Mutations in a nanobody directed against a Bacteroides KilA-N domain protein

The target was a KilA-N domain protein from Bacteroides, possibly represented by a single domain, and the binder was a 117-residue nanobody. All structures and outcomes below were computed predictions, not laboratory measurements. Residues were numbered sequentially along each chain, not by an antibody scheme.

Target sequence: MAELRILDFNGTQVSFVVGGRTVLVCVSELSKSLTKAQQPSRWLATKQAKELIRQISQMKRIQVESLVNVRHGGVINGTWMYAEVAVAYAKWLSPEIGKNCSEGIKEVIGVKTSK

Starting nanobody: QVQLQESGGGLVQAGGSLRLSCAASGSLDSFYFVGWYRQAPGKQRELVAVIVGGGTRYADSVKGRFTISRDNAKNTVYLQMDSLRPEDTAVYYCNAADIFDPKADYWGQGTQVTVSS

Structure prediction before any mutation:
């Protein structure tokens, strides 16, 4: 059963979807007040991001297309990344954003497991 | 295949209230993202509200005035619209989607809401 969790990082609200063992992070919300050069599409175009995503895909046996979802025009809107990919993007933005993303993932998983 | 049908639209004076309903032909339990979009003539569609499980999210323009809710037993999602303004005039569409399956993305045909001054 998927569940939407919204966490606040210094006034920036970020959406997480928790479904089973899967956590997706709406990373376009992490970057919405940042520069054009910091948007998810710019990181995704880098050689480093492509190599990392390929490695995660191989290790987890999850197709690249499932690790990064770009949705718009509906109730699912934005760039959604699987947790490990989202953390890498967040760290690329800054150490602080990376820490917040990692802590957010732990918080949403901890709430599910503590029941 | 899920079919969505909106109802409850109509003409209302500014400051009034309407309640929209989105009835699904099948179970909504498999679609945790359900919500409302609106489109006024000559404008782009905009998200109004979404409900996922127990979580809700609203457009800034409707916060405090609109409330989304869900009745899984009736396979229906509601949008309670209070303190209506002429700028809320639009066709309101229900959307249900599965974040894990891009092909599972269903829309209703829409219901007109007209708010007169």
């Amino acid at each position: 059963m998927a569940e939407l969790r919204i966490l606040d990082f210094n006034g920036t609200q970020v959406s997480f979807v928790v479904g089973g063992r899967t956590v997706l992070v709406c990373v376009s919300e992490l970057s919405k007040s940042l520069t054009k050069a910091q948007q998810p599409s710019r990181w995704l175009a880098t050689k480093q991001a492509k190599e990392l995503i390929r490695q995660i895909s191989q290790m987890k046996r999850i197709q690249v297309e499932s690790l990064v979802n770009v949705r718009h025009g509906g109730v699912i809107n934005g760039t959604w990344m699987y947790a490990e990919v989202a953390v890498a993007y967040a760290k690329w933005l800054s150490p602080e954003i990376g820490k917040n993303c990692s802590e957010g993932i732990k918080e949403v998983i901890g709430v599910k497991t503590s029941k | 295949q899920v079919q969505l049908q909106e109802s409850g639209g109509g003409l209302v004076q500014a400051g009034g209230s309407l309640r929209l309903s989105c009835a699904a032909s099948g179970s909504l339990d498999s679609f945790y993202f359900v919500g409302w979009y609106r489109q006024a003539p000559g404008k782009q569609r905009e998200l109004v509200a979404v409900i996922v499980g127990g979580g809700t999210r609203y457009a800034d323009s409707v916060k405090g005035r609109f409330t989304i809710s869900r009745d899984n037993a009736k396979n229906t999602v509601y949008l309670q619209m209070d303190s209506l303004r002429p700028e809320d005039t639009a066709v309101y569409y229900c959307n249900a989607a599965d974040i894990f399956d891009p092909k599972a993305d269903y829309w209703g045909q829409g219901t007109q809401v007209t708010v007169s001054s």

The target site comprised a largely hydrophobic surface around Leu4, Ile6, Val17, Leu24 and Trp80, the loop from Arg71 to Ile76, the start of the chain and the helical Glu29. The starting nanobody met it with all three CDRs and with framework residues Tyr37, Leu47 and Trp107. It served as the first lead.

1. When Val52Ala and Phe100Tyr were introduced, predicted binding improved. In CDR2, Val52 had rested against target Leu4, whereas Ala52 formed a backbone-to-backbone hydrogen bond with it, perhaps because the smaller side chain allowed a closer approach. In CDR3, Tyr100 kept the contact with target Leu24 and, bearing a hydroxyl, added hydrogen bonds to the backbone of Arg21 and Thr22. This candidate became the current lead.

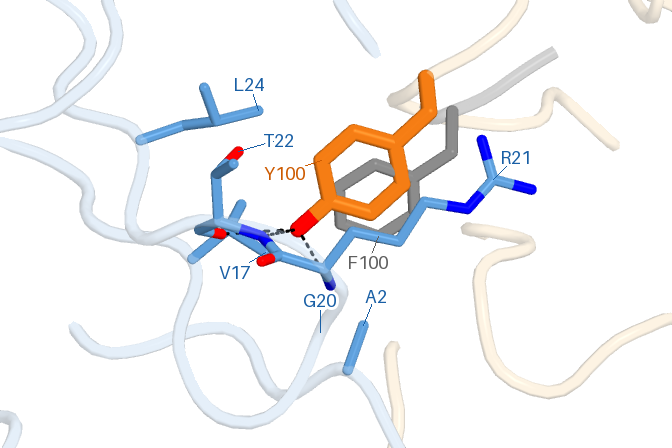
Phe100Tyr near target Arg21, Thr22 and Leu24, with the old side chain gray, the new one orange and target residues blue. Only one of the repeated predictions is pictured each time, with dashes for its possible hydrogen bonds; a bond that most other predictions lack is treated as absent in the text.

2. Ser30Phe, Phe33Trp and Tyr100Thr were tested together, and predicted affinity worsened sharply. In the current lead, CDR1 residue Ser30 had bonded to the backbone of target Ala2, and Phe33 had lain against Leu4, Val17 and Ile76. Crowding by the larger rings or loss of the Tyr100 ring may have contributed, but the complex could not be modelled reliably.

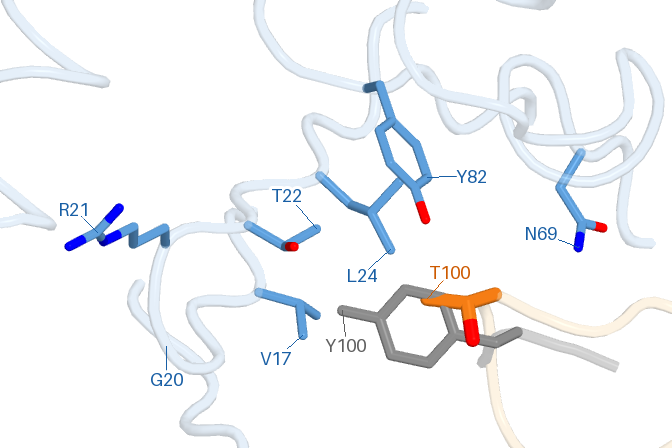
Tyr100Thr with target Gly20, Arg21, Thr22 and Leu24.

3. Introducing Gly35Met, Gly53Leu and Pro102Arg greatly lowered the computed affinity. Gly35 (CDR1) had grazed target Val75, Gly53 (CDR2) had grazed Ala2 and Glu3, and Pro102 (CDR3) had rested on Arg71. No dependable binding geometry emerged. The glycine sites may have lacked room, and Arg102 may have been repelled by target Arg71.

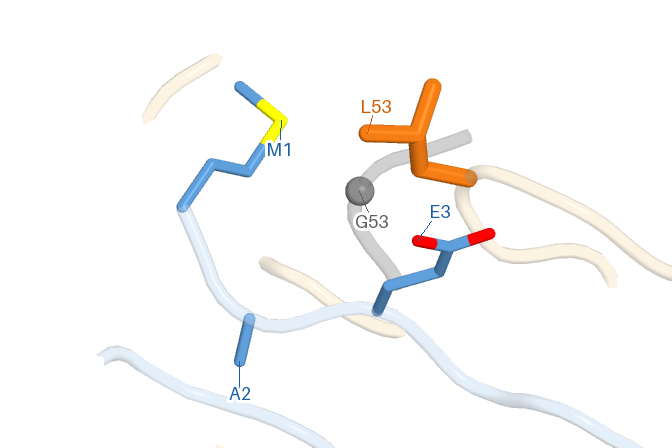
Gly53Leu with target Met1, Ala2 and Glu3.

4. Computationally, the candidate carrying Arg57Asn bound comparably to the current lead. Asn57, in CDR2, retained the contact with target Ile6 but lost the salt bridge to Glu29, suggesting that this charge pair contributed little. The mutation was not retained.

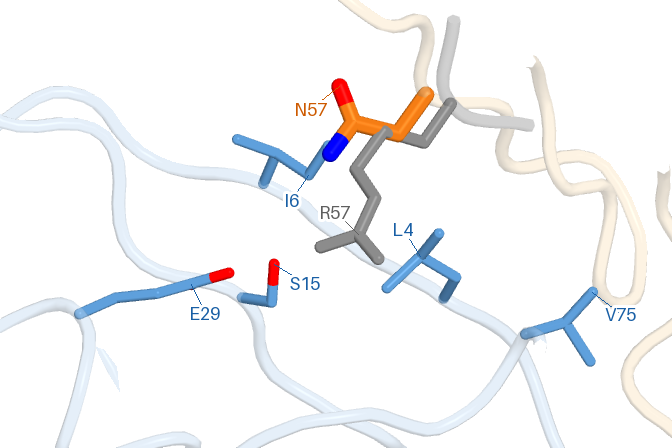
Arg57Asn with target Ile6 and Glu29.

5. With Phe31Asp and Ala52His, predicted affinity was severely compromised. Phe31, in CDR1, had contacted target Ala2, Gly20 and Arg21, and Ala52 had bonded to the Leu4 backbone. Histidine may have been too bulky for that close approach, although the placement of the nanobody was too uncertain to tell.

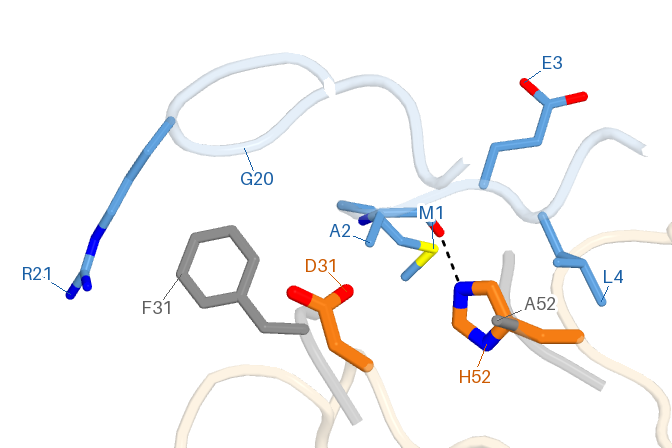
Ala52His and Phe31Asp with target Ala2, Leu4, Gly20 and Arg21.

6. When Gly54Ser, Arg57Lys and Asp98Asn were introduced, modelled binding improved. Ser54, in CDR2, formed a hydrogen bond with target Glu3, which glycine had only brushed. Lys57 preserved the Ile6 contact and Glu29 salt bridge, and Asn98, in CDR3, preserved a backbone hydrogen bond to target Arg71. Binder Phe31 lost its contacts with Gly20 and Arg21, and Tyr100 its bond to Arg21. The Glu3 bond was a plausible but untested source of the gain, and all three mutations were carried forward.

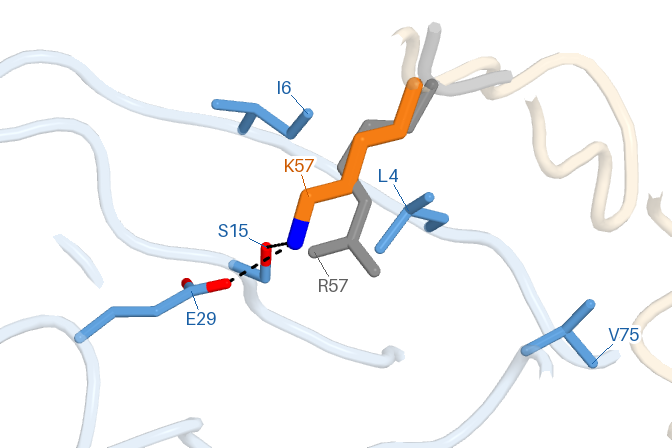
Arg57Lys with target Ile6 and Glu29.

7. Ser30Tyr was tested alone, and predicted affinity was maintained. Ser30 had touched target Met1 and bonded to the Ala2 backbone, whereas Tyr30 made no persistent contact. Those interactions thus appeared dispensable, and the current lead was kept.

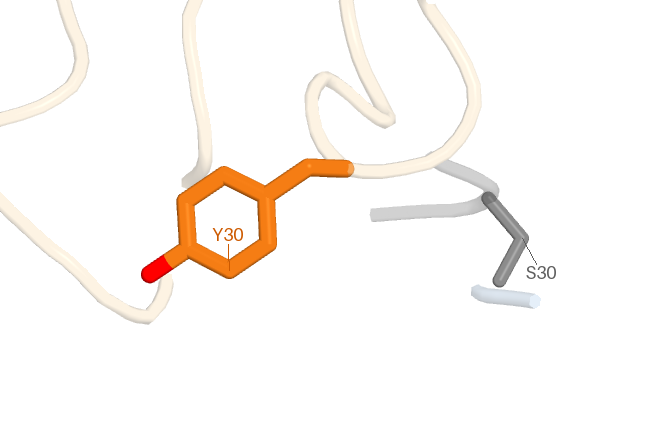
Ser30Tyr, with the previous binder superimposed on the new pose and no target residue near enough to draw.

8. Introducing Gly53Lys, Thr56Val and Tyr100Phe greatly lowered the predicted affinity. In CDR2, Lys53 lay against target Glu3 and the Val56 backbone bonded to Gln13. Phe100 contacted Ala2, Val17 and Leu24, where Tyr100 had by then made only light contact. Binder Ser30 and Phe31 lost their hold on the start of the target chain. The contacts did not readily explain so large a decline.

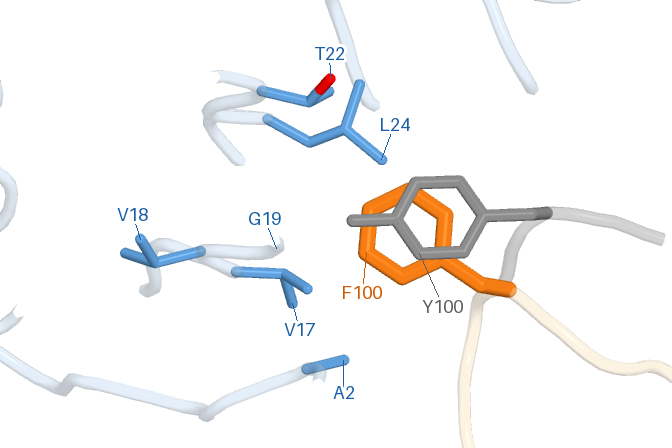
Tyr100Phe with target Ala2, Val17 and Leu24.

9. Computationally, the candidate carrying Gly55Asp and Ile99Ala bound far less favorably than the current lead. Ile99, in CDR3, had nestled among target Val17, Leu24, Ile76 and Trp80 while its backbone bonded to Arg71, but alanine scarcely reached this hydrophobic patch. Asp55 placed a negative charge near target Glu3, and neighboring CDR2 residues lost their interactions with Glu3, Leu4 and Ile6. Either mutation could have been responsible.

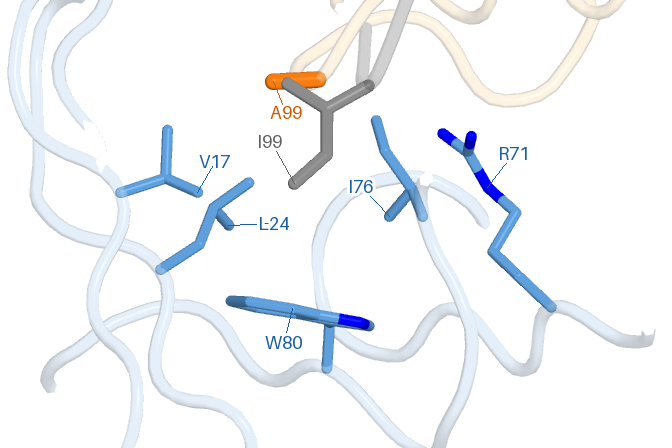
Ile99Ala with target Val17, Leu24, Arg71, Ile76 and Trp80.

10. With Val50Leu and Asn95Phe, predicted affinity was reduced. Val50 (CDR2) and Asn95 (CDR3) had both lain against target Val75, with Asn95 also bonding to its backbone. Phe95 kept the contact but could not make that bond, and Leu50 merely brushed Leu4. Binder Tyr37 gained a bond to Val75, but Leu47 lost its contact there, suggesting that the larger residues had unsettled the fit around this loop.

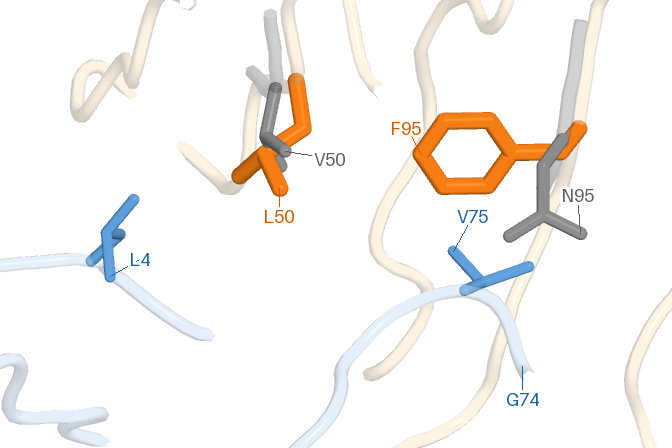
Asn95Phe and Val50Leu with target Leu4, Gly74 and Val75.

11. When Asn95Pro, Ala97Leu and Tyr100Phe were introduced into CDR3, predicted binding declined steeply. Proline lacked the amide that had bonded to target Val75, and leucine may have been too large where Ala97 had met Ile76. These remained conjectures, since no reliable complex was obtained.

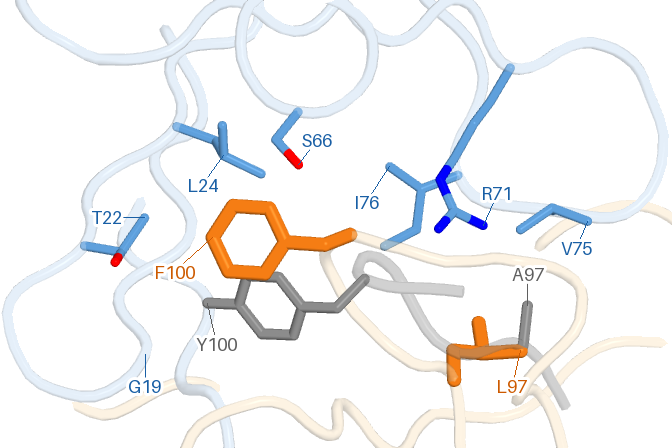
Tyr100Phe and Ala97Leu with target Leu24, Val75 and Ile76.

12. Phe31Leu and Asn95Ile were tested together, and computed affinity worsened. Leu31 only grazed target Ala2, whereas Phe31 had rested on Met1 and Ala2. Ile95 touched Val75 without bonding to its backbone, and binder Ala97 and Trp107 lost contact with Ile76 and Gly74, respectively. As in candidate 10, hydrophobic contact seemed a poor substitute for the asparagine.

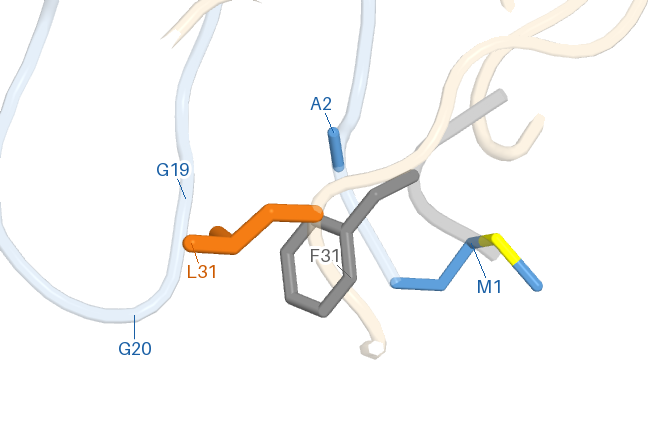
Phe31Leu with target Met1 and Ala2.

13. Introducing Tyr32Asp raised the predicted affinity. In the current lead, Tyr32 of CDR1 had made no lasting contact. Asp32 lay against target Ala2, while binder Ser30 and Phe31 lost their contacts with it. The shorter residue may have let the loop settle differently, but no new salt bridge or hydrogen bond explained the gain. This candidate became the current lead.

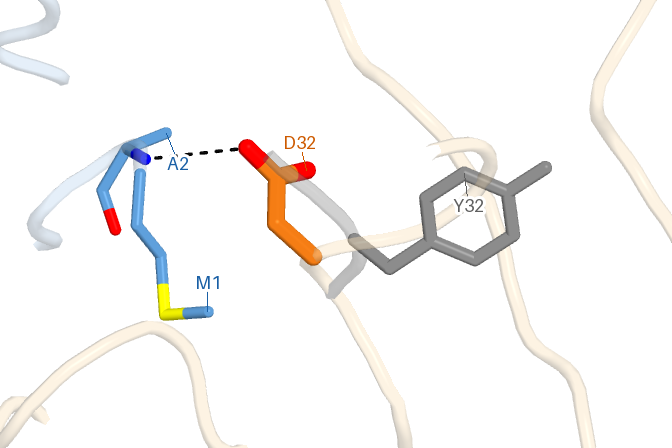
Tyr32Asp with target Met1 and Ala2.

14. Computationally, the candidate carrying Asn95Tyr bound much less favorably than the current lead. Tyr95 lost both the hydrogen bond and the packing with target Val75 and only skimmed Arg71, while binder Ala97 and Ile99 lost contact with Ile76. This single mutation suggested that a large ring here disturbed the seating of CDR3 on the target loop.

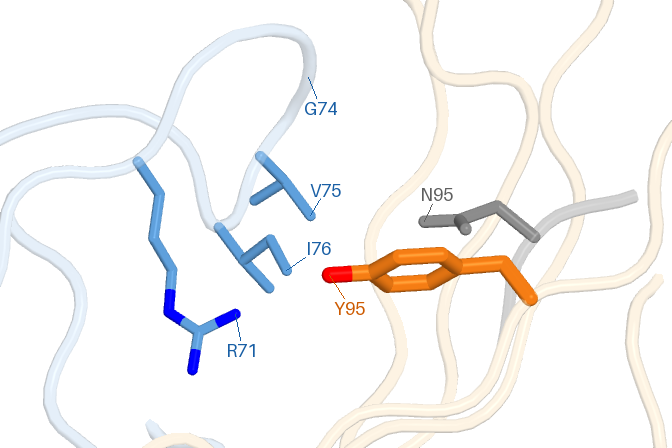
Asn95Tyr with target Arg71, Val75 and Ile76.

15. With Phe33Leu and Asn95Asp, predicted affinity was severely compromised. Leu33 touched target Val75 instead of Val17 and Ile76, and binder Ile99 lost its backbone bond to Arg71. Asp95 retained both interactions with Val75, so that hydrogen bond was not sufficient. Loss of the aromatic ring or a charge beside hydrophobic residues may have caused the decline.

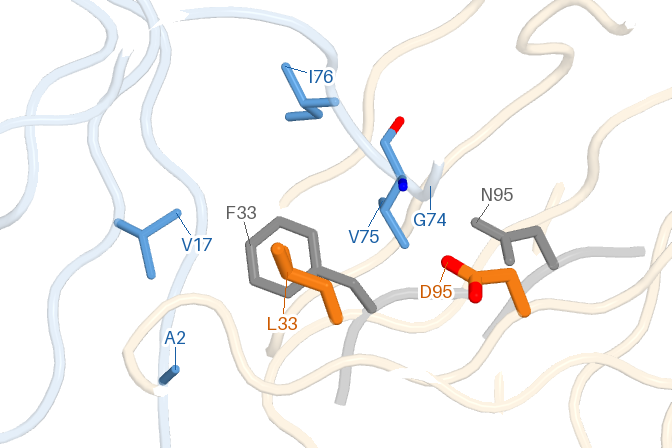
Phe33Leu and Asn95Asp with target Val17, Val75 and Ile76.

16. When Thr56Ala was introduced, predicted binding held steady. Both residues made only glancing contact with target Leu4 and Ile6, so the threonine hydroxyl appeared unimportant. The mutation was not carried forward.

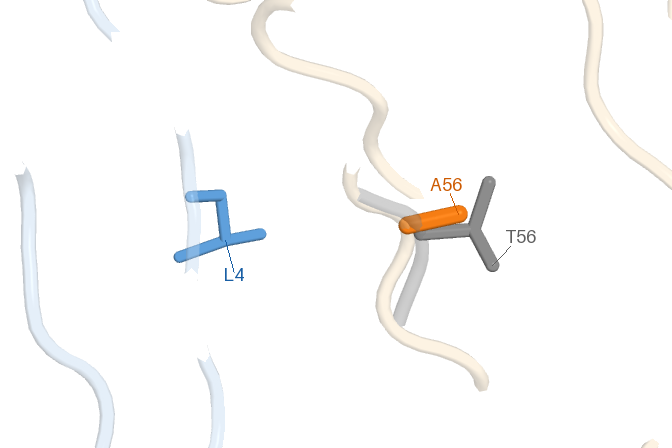
Thr56Ala with target Leu4.

17. Gly35Trp, Val50Trp and Thr56Val were tested together, and predicted affinity worsened sharply. Gly35 and Val50 had both faced target Val75, where two indole rings probably could not fit. The model gave no trustworthy arrangement in which to check this.

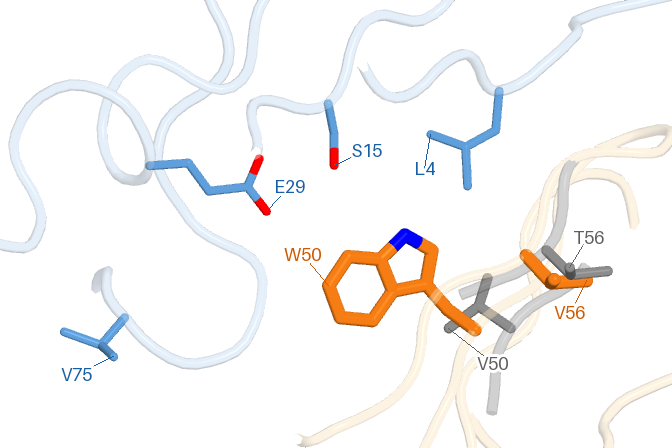
Val50Trp and Thr56Val with target Leu4 and Val75.

18. Introducing Phe31Ile raised the predicted affinity. Neither residue contacted the target consistently, although binder Pro102 regained its contact with target Arg71. The effect may have been indirect, through the shape of CDR1, and the mutation was retained.

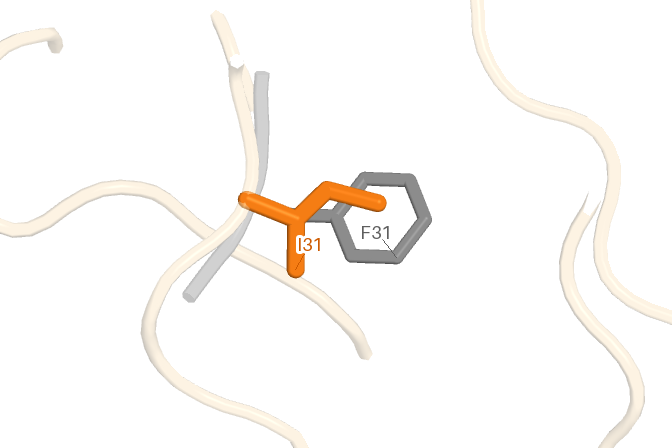
Phe31Ile, with no target residue near enough to draw.

Candidate 18 was the best overall, combining Phe31Ile, Tyr32Asp, Val52Ala, Gly54Ser, Arg57Lys, Asp98Asn and Phe100Tyr. Its interface was modelled with confidence, and it was predicted to bind far better than the starting nanobody.

Final nanobody: QVQLQESGGGLVQAGGSLRLSCAASGSLDSIDFVGWYRQAPGKQRELVAVIAGSGTKYADSVKGRFTISRDNAKNTVYLQMDSLRPEDTAVYYCNAANIYDPKADYWGQGTQVTVSS

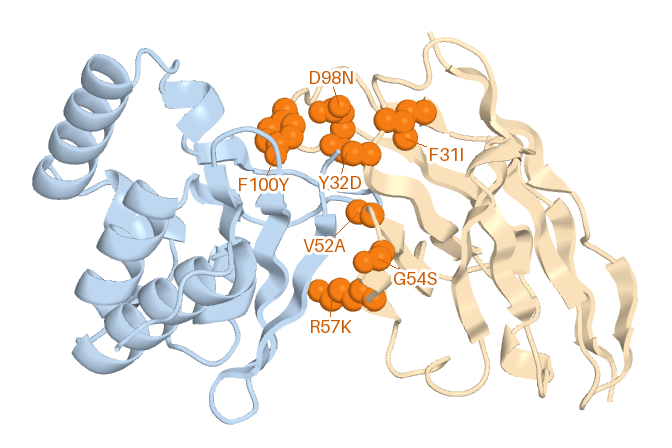
The final complex, with the target pale blue, the nanobody pale orange and the mutated side chains as orange spheres.

The predictions favored a binder that covered the target's hydrophobic patch with Ile99 and an aromatic Phe33, with Tyr100 beside Leu24. They favored cradling the target's Gly73 to Ile76 loop with Tyr37, Leu47, Val50, Ala97 and Trp107, and a compact, neutral Asn95 bonded to the Val75 backbone. Along target Ala2 to Leu4, they favored small residues, with Ala52 and Gly53 making backbone bonds and Ser54 bonding to Glu3. In CDR1, Ile31 and Asp32 were preferred to the original aromatics, for unclear reasons, while positions 30, 56 and 57 tolerated the single substitutions tried. The clearest change to avoid was a large ring at position 95. Bulk at 35, 50, 52, 53 or 97, a shortened residue at 99 and negative charge near target Glu3 were also disfavored, although these were tested only alongside other mutations.